# Nanobody recognition of a DUF2513 domain-containing protein

The target is the DUF2513 domain-containing protein of *Staphylococcus equorum*.

Target sequence: MDYFKLYETILLALRNTEIDDGYKLMKHLSYDPYIQKLRSEKDEQIIKKDIFNVVDNALTDNVIKGTRNPTMDEPVYCFKGLSTKGHKYLDLLSDDSNFKKLKKFAKKQGASISAFSLNYLLDNLLQ

Starting nanobody, numbered sequentially along the chain: EVQLVESGGGVVQPGGSLRLSCVASRITDGSISIAWYRQTPGNQRDWLATIGSSGRTSYADSVKGRFTVSRDNAKNTVYLQMNSLRPEDTALYYCRDWWVGYWGQGTLVTVSS

In silico complex, binder last:
Amino acid sequence: MDYFKLYETILLALRNTEIDDGYKLMKHLSYDPYIQKLRSEKDEQIIKKDIFNVVDNALTDNVIKGTRNPTMDEPVYCFKGLSTKGHKYLDLLSDDSNFKKLKKFAKKQGASISAFSLNYLLDNLLQ
Amino acid sequence: EVQLVESGGGVVQPGGSLRLSCVASRITDGSISIAWYRQTPGNQRDWLATIGSSGRTSYADSVKGRFTVSRDNAKNTVYLQMNSLRPEDTALYYCRDWWVGYWGQGTLVTVSS
Repeated sequence: MDYFKLYETILLALRNTEIDDGYKLMKHLSYDPYIQKLRSEKDEQIIKKDIFNVVDNALTDNVIKGTRNPTMDEPVYCFKGLSTKGHKYLDLLSDDSNFKKLKKFAKKQGASISAFSLNYLLDNLLQ
Repeated sequence: EVQLVESGGGVVQPGGSLRLSCVASRITDGSISIAWYRQTPGNQRDWLATIGSSGRTSYADSVKGRFTVSRDNAKNTVYLQMNSLRPEDTALYYCRDWWVGYWGQGTLVTVSS
């Protein structure tokens, strides 16, 4: 799974402030061409976990505005769009040259790219 | 929104079998993924099995080899075949859309001698 492509896909979805909860996000993503490709290649349980790992990271890094509220079952998410940082990161991720630099860095490190915050990667690899 | 109705629960002896049904109003093109869960009182719902839009299946370790999920698109129905049932399989069983789903009322399975 391409973490940066998934991250960009989720930010594009959450830029639309009508997508204001986790159910609306998952409904939107169910029609996304990249997500459909992943569903043909991977266990859907893993894909959903990866989606919410990105959401959790983006909330923690103040890339998206919103809340994550634990419950007995699944967490409840509320979204209020992208922060100013989130819009900036989306612009940087949408540039193919930046995207290629991030992929090259991930290969060089030999580790899961999700081990690094997006802020660290963009600040240290892209000018 | 997809509305899903579980059925087929009942009382069965240990070692027995039961087939649960999940009928959906919106699986006419076979494009959605359906997941089965179960819940005992006071606990979170446990994921059991998923059947994806491509027909790909996956199972929790606790039921692998005993439970089988299948799909009949002509009937808009997903089945959970449960074999070699044990008392610890006693629970309320749910199906829902894996991607976008609300919980229904569930169907009760009781495994007791």

All structures and binding outcomes here are computed predictions rather than experimental measurements.

## Round 1: T50I+S58N

The CDR2 pair T50I+S58N is predicted to be beneficial and becomes the parent for further mutation. Binder T50 only grazes target Q45, whereas the larger, nonpolar isoleucine packs against it. N58 keeps serine's hydrogen bond to target D43, and framework W103 gains contact with target D73. Fuller packing plausibly explains the gain, although neither mutation is tested alone.

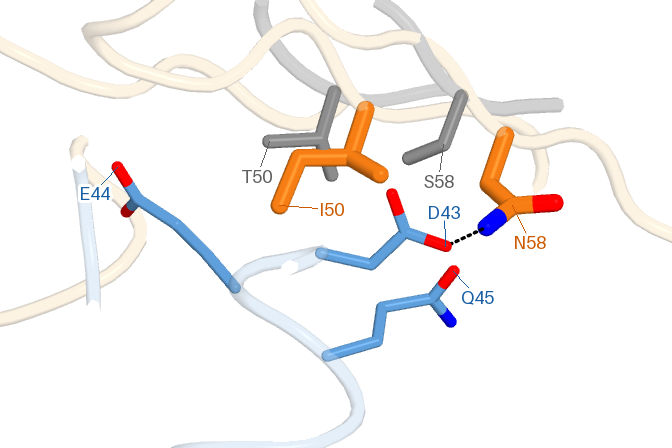
T50I+S58N beside target D43, E44 and Q45, with old side chains in gray, new ones in orange and target residues in blue. Dashes in these pictures mark polar contacts in a single prediction; only those that persist from model to model count as bonds in the text.

## Round 2: S53A+V100I

S53A+V100I is predicted to be neutral, so the parent stays. In CDR2, alanine gives up serine's side-chain hydrogen bond to target E44 but keeps the backbone one. In CDR3, V100 rests against target M26 and K27, while isoleucine merely brushes Y23. The contacts do not explain why these losses cost so little.

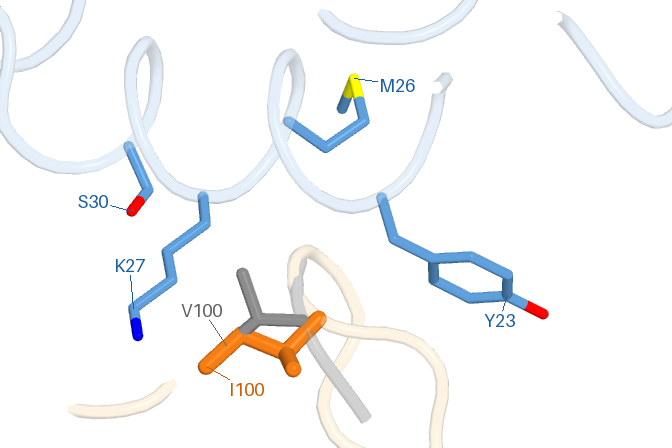
V100I with target Y23, M26, K27 and S30.

## Round 3: N58D+V100I

N58D+V100I is predicted to destabilize the complex severely and is discarded. In the parent, N58 hydrogen-bonds to target D43 and V100 contacts target M26 and K27; the variant cannot be placed reliably. Since V100I is tolerated alongside S53A, suspicion falls on N58D, which would set one negative carboxylate against another.

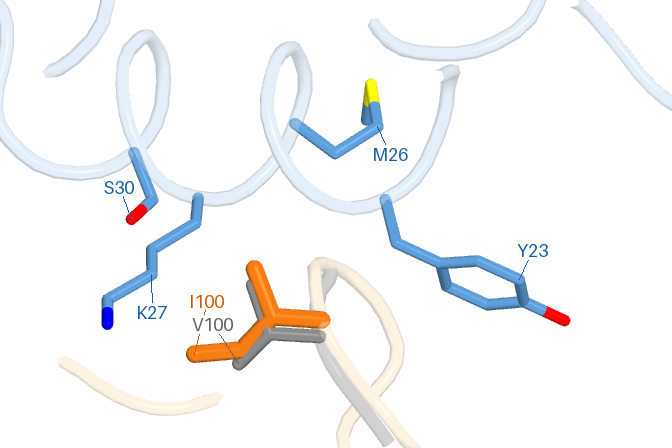
The V100I site near target Y23, M26, K27 and S30.

## Round 4: R56Q

R56Q, in CDR2, is expected to reduce affinity and is not kept. Arginine lies along target K42 and D43 and hydrogen-bonds to the backbone of S40. The shorter glutamine loses that bond and only skims K42 and D43, suggesting that this position needs close contact with the target.

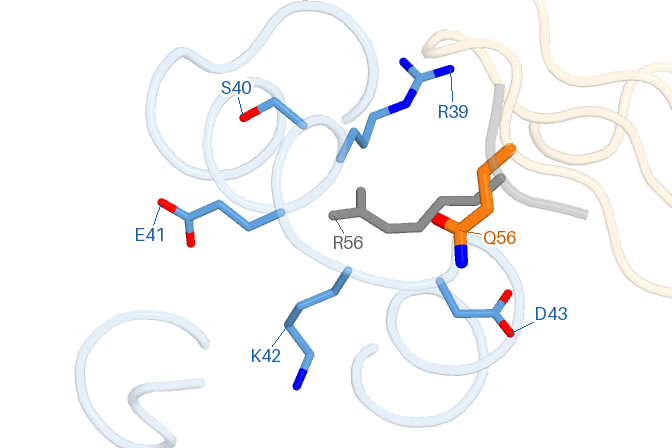
R56Q alongside target residues R39 through D43.

## Round 5: W99V+V100Q

The CDR3 mutations W99V+V100Q are predicted to be strongly deleterious, and the parent stands. Its W99 packs against target M26, S30, I35, R39, I47 and I51 and hydrogen-bonds to E44, while its V100 covers target M26 and K27. No dependable binding mode emerges for the variant. Valine is probably too small to replace an indole on this largely hydrophobic patch, though the polar Q100 may add to the loss.

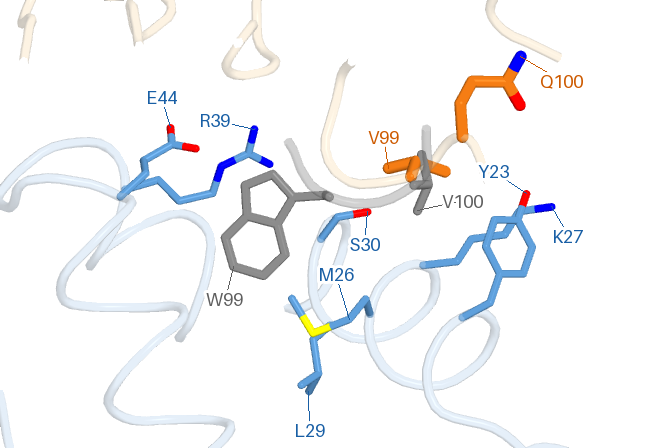
W99V+V100Q overlaid on the parent's pose, near target M26, K27, S30, R39 and E44.

## Round 6: G101N

G101N is predicted to stabilize the complex and is carried forward. Neither glycine nor asparagine at this CDR3 position makes a persistent target contact at this stage, and binder W103 loses its packing against target D73. The contacts therefore leave the gain unexplained. One possibility is that replacing a flexible glycine steadies the loop.

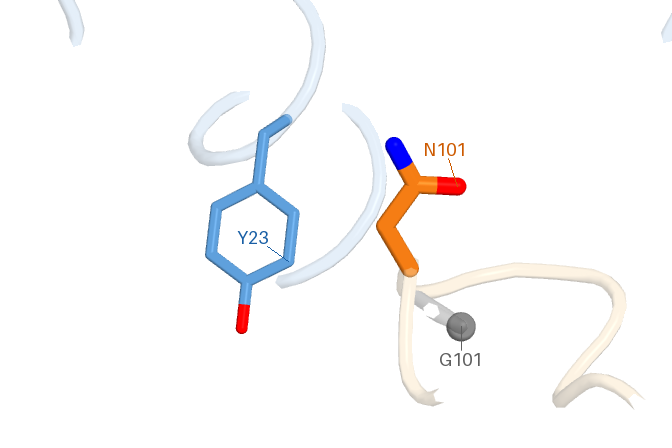
G101N shown with target Y23.

## Round 7: I50H+W98Y

I50H+W98Y is predicted to be deleterious and is set aside. Histidine trades isoleucine's packing against target Q45 for glancing contacts with D43, E44 and Q45. In CDR3, tyrosine preserves the packing against target E44, Q45 and K48 and the main-chain bond to K48, but lacks tryptophan's hydrogen bond to the E44 backbone.

Binder R56 gains a bond to the target K42 backbone and binder N58 meets Q45, apparently without compensating. Looser packing at position 50 may be responsible, but the two mutations cannot be separated.

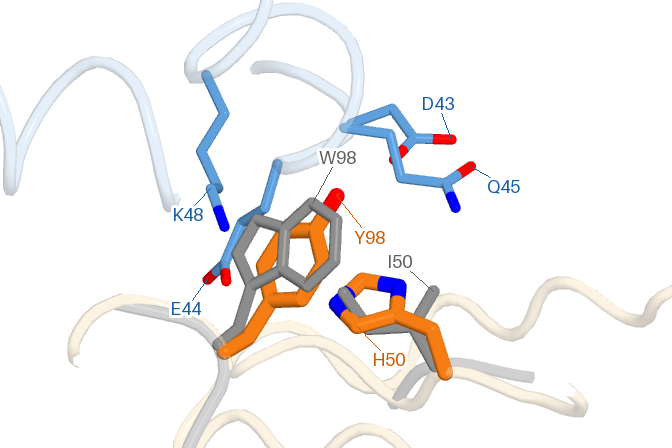
I50H+W98Y with target D43, E44, Q45 and K48.

## Round 8: S31G+R56I

S31G+R56I is expected to enhance affinity, giving a new parent. Position 31 in CDR1 has no lasting target contact before or after. R56 hydrogen-bonds to the backbones of target S40 and E41 and lies against K42 and D43; isoleucine forgoes those bonds and packs against E41 and K42. Taken with R56Q, this suggests that snug packing can replace hydrogen bonding here, although S31G may contribute through loop shape.

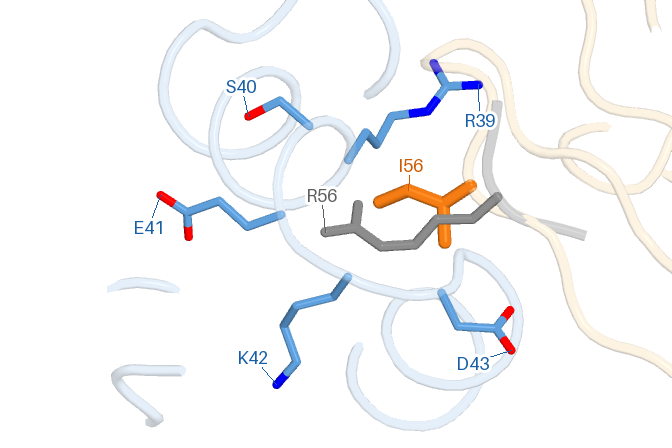
R56I alongside target residues R39 through D43.

## Round 9: S33T+W98F+Y102I

Together, S33T+W98F+Y102I are predicted to stabilize the complex, and all three are retained. In CDR1, threonine keeps serine's hydrogen bonds to target R39 and E44 and, with its extra methyl group, adds packing against E44. F98 maintains the packing against target E44, Q45 and K48 and the main-chain bond to K48. In CDR3, I102 largely gives up tyrosine's contact with target Y23.

No single mutation can take the credit. Still, phenylalanine also lacks tryptophan's bond to the E44 backbone, so that bond appears dispensable.

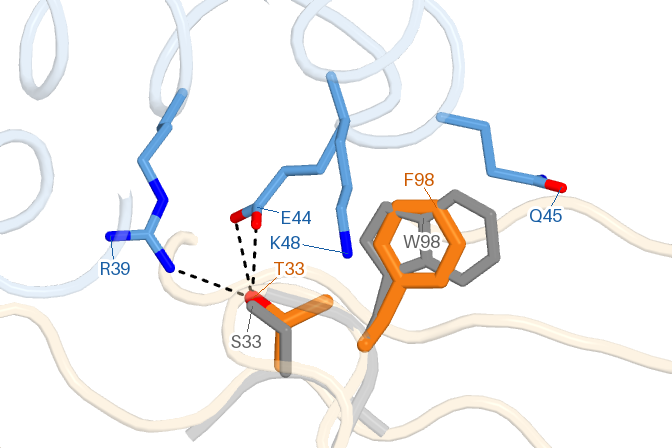
S33T+W98F with target R39, E44, Q45 and K48.

## Round 10: N58H+F98Q

A large drop in affinity is expected from N58H+F98Q, which is rejected. H58 loses asparagine's hydrogen bond to target D43. Q98 keeps the main-chain bond to target K48 but none of the ring's packing. The nanobody shifts, separating its T33 from target R39 and its W47 from target Q45, and T33 stops packing against E44. Either mutation could remove a support that holds these neighbors in place.

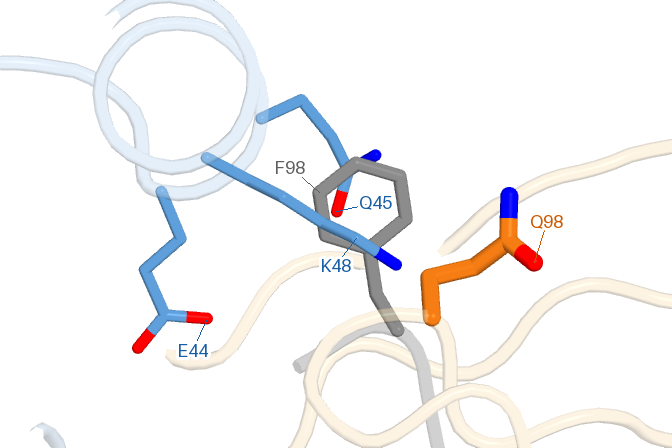
F98Q beside target E44, Q45 and K48.

## Round 11: W99E

W99E is predicted to be highly deleterious, leaving the parent unchanged. Tryptophan here packs against target M26, I35, R39, E44, I47 and I51, hydrogen-bonds to the M26 backbone and bonds to K48 through its own main chain. With glutamate, no trustworthy arrangement of the complex is found. This single mutation isolates the importance of W99: a smaller, charged side chain presumably leaves the hydrophobic patch uncovered and may repel E44.

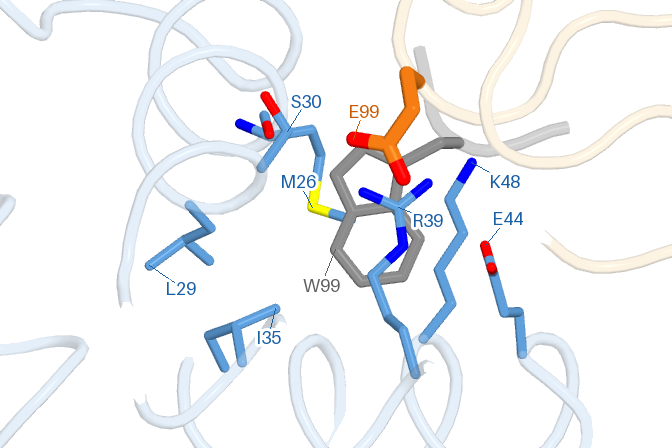
W99E superimposed on the parent's pose, among target M26, I35, R39, E44 and K48.

## Round 12: S54N+F98E

S54N+F98E is predicted to destabilize the complex greatly and is dropped. S54 in CDR2 hydrogen-bonds to the target R39 backbone and contacts S40, whereas asparagine scarcely reaches R39. E98 makes main-chain bonds to target Q45 and K48 but loses the aromatic packing.

Binder W47 and I50 both lose their packing against Q45, and binder T33 its bond to R39. New hydrogen bonds from binder V2 and N101 to target Y23 and K48, respectively, do not rescue the variant. The resemblance to round 10 suggests a need for the ring at position 98, though both rounds include a second mutation.

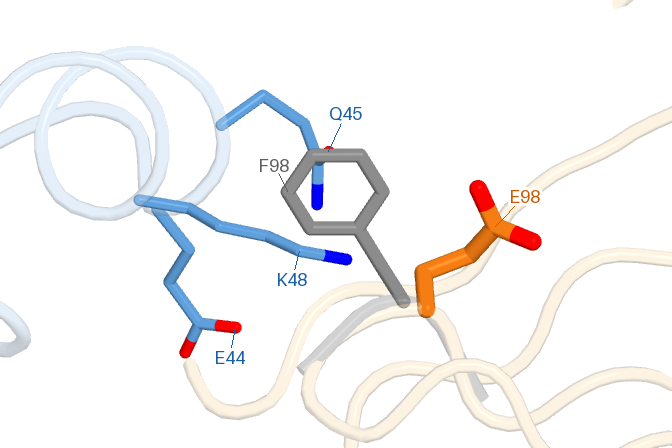
F98E beside target E44, Q45 and K48.

## Round 13: G52S+I102T

G52S+I102T is expected to reduce affinity sharply and is not adopted. In the parent, G52 of CDR2 only grazes target E44, as I102 does target Y23. The variant has no reliable bound position, which such slight contacts do not explain. Position 52 may lack room for a side chain, or threonine may disturb CDR3.

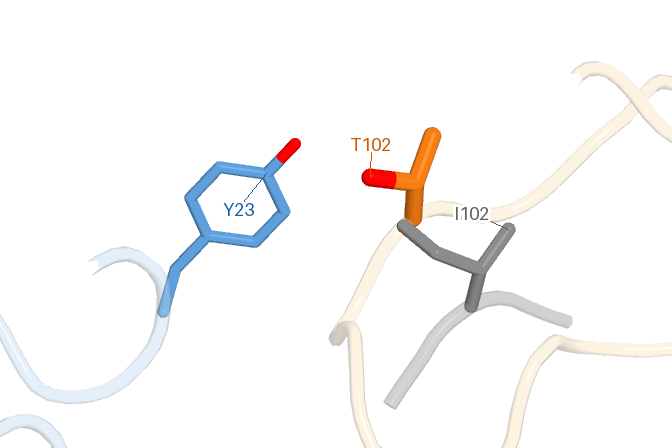
I102T shown with target Y23.

## Round 14: S53L+W99N

The prediction for S53L+W99N is strongly deleterious, so the parent is kept. Its S53 hydrogen-bonds to target R39 and E44, and its W99 covers the patch around target M26, I35, I47 and I51. The variant's placement is too uncertain to assign contacts. Loss of the indole is probably sufficient, given W99E, but leucine also removes a hydroxyl and adds bulk at a polar site.

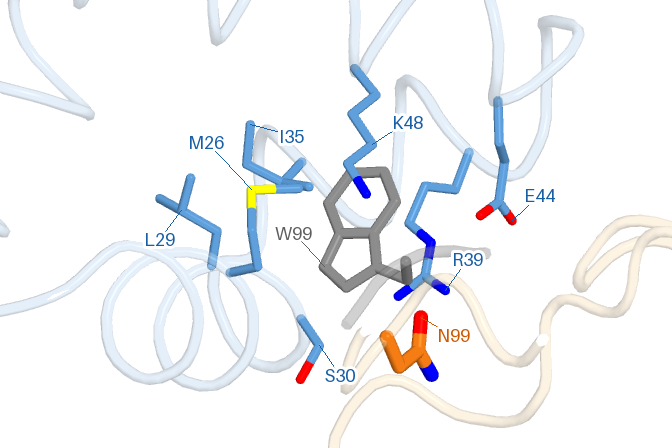
W99N laid onto the parent's pose, with target M26, I35, R39, E44 and K48.

## Round 15: I50T+N58S+N101G

I50T+N58S+N101G restores three starting residues and is predicted to destabilize the complex markedly. T50 loses the packing against target Q45, and S58 the bond to target D43. N101, which in this parent hydrogen-bonds to target D73 and packs against E74, gives way to a glycine that only brushes K48 and E74.

Binder T33 and S53 also release target R39, and binder W47 leaves Q45. The three parental residues seem collectively to support the wider interface, and they stay.

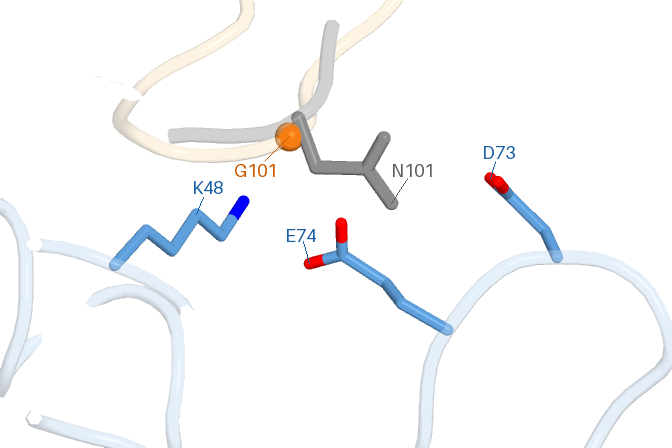
N101G near target K48, D73 and E74.

## Round 16: T33I

T33I is expected to reduce affinity greatly and is discarded. Isoleucine still packs against target E44 but cannot make threonine's hydrogen bonds to R39 and E44. Binder S53 and S54 also lose their bonds to R39, and binder W47 its contact with target Q45. Since serine and threonine both bond here, the hydroxyl appears to organize the surrounding polar network.

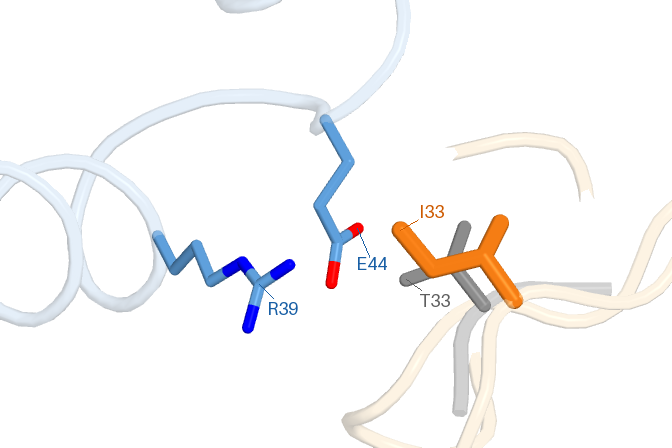
T33I beside target R39 and E44.

## The final design: S31G+S33T+T50I+R56I+S58N+W98F+G101N+Y102I

The best design is the parent formed in round 9, which also carries the mutations of rounds 1, 6 and 8. It is predicted to bind far better than the starting nanobody, with a confidently modelled interface.

Final sequence: EVQLVESGGGVVQPGGSLRLSCVASRITDGGITIAWYRQTPGNQRDWLAIIGSSGITNYADSVKGRFTVSRDNAKNTVYLQMNSLRPEDTALYYCRDFWVNIWGQGTLVTVSS

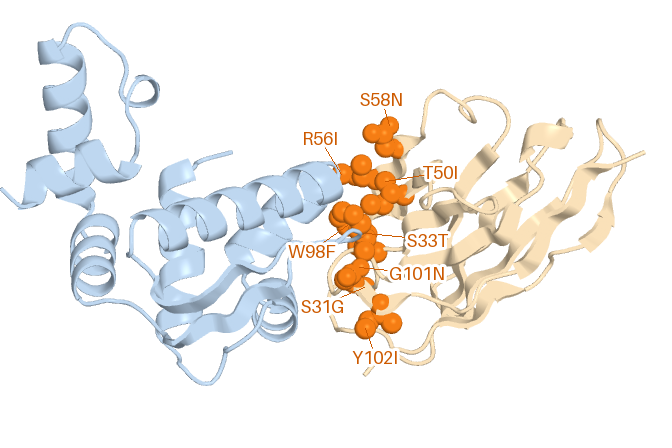
The whole final complex, with the target in pale blue, the binder in pale orange and side chains that differ from the start as orange spheres.

## What this target wants from a binder

The predictions favor two aromatic anchors in CDR3: tryptophan at 99 for the hydrophobic patch of target M26, I35, I47 and I51, and a ring such as phenylalanine at 98 against target E44, Q45 and K48. Beside them, they favor a small hydroxyl-bearing residue at binder position 33 to bond with target R39 and E44, accompanied by serines at 53 and 54. The evidence is firmest for 99 and 33, where single mutations isolate large effects.

Around this core, the favored binders have isoleucine at 50 against target Q45, isoleucine at 56 against target E41 and K42, and asparagines at 58 and 101 to hydrogen-bond with target D43 and D73. Much of that evidence comes from combined mutations.

The predictions disfavor small or charged replacements for W99, isoleucine at 33 and glutamine at 56. With less certain attribution, they also argue against glutamine or glutamate at 98, histidine at 50 or 58, an acid facing target D43, and the pairing G52S+I102T.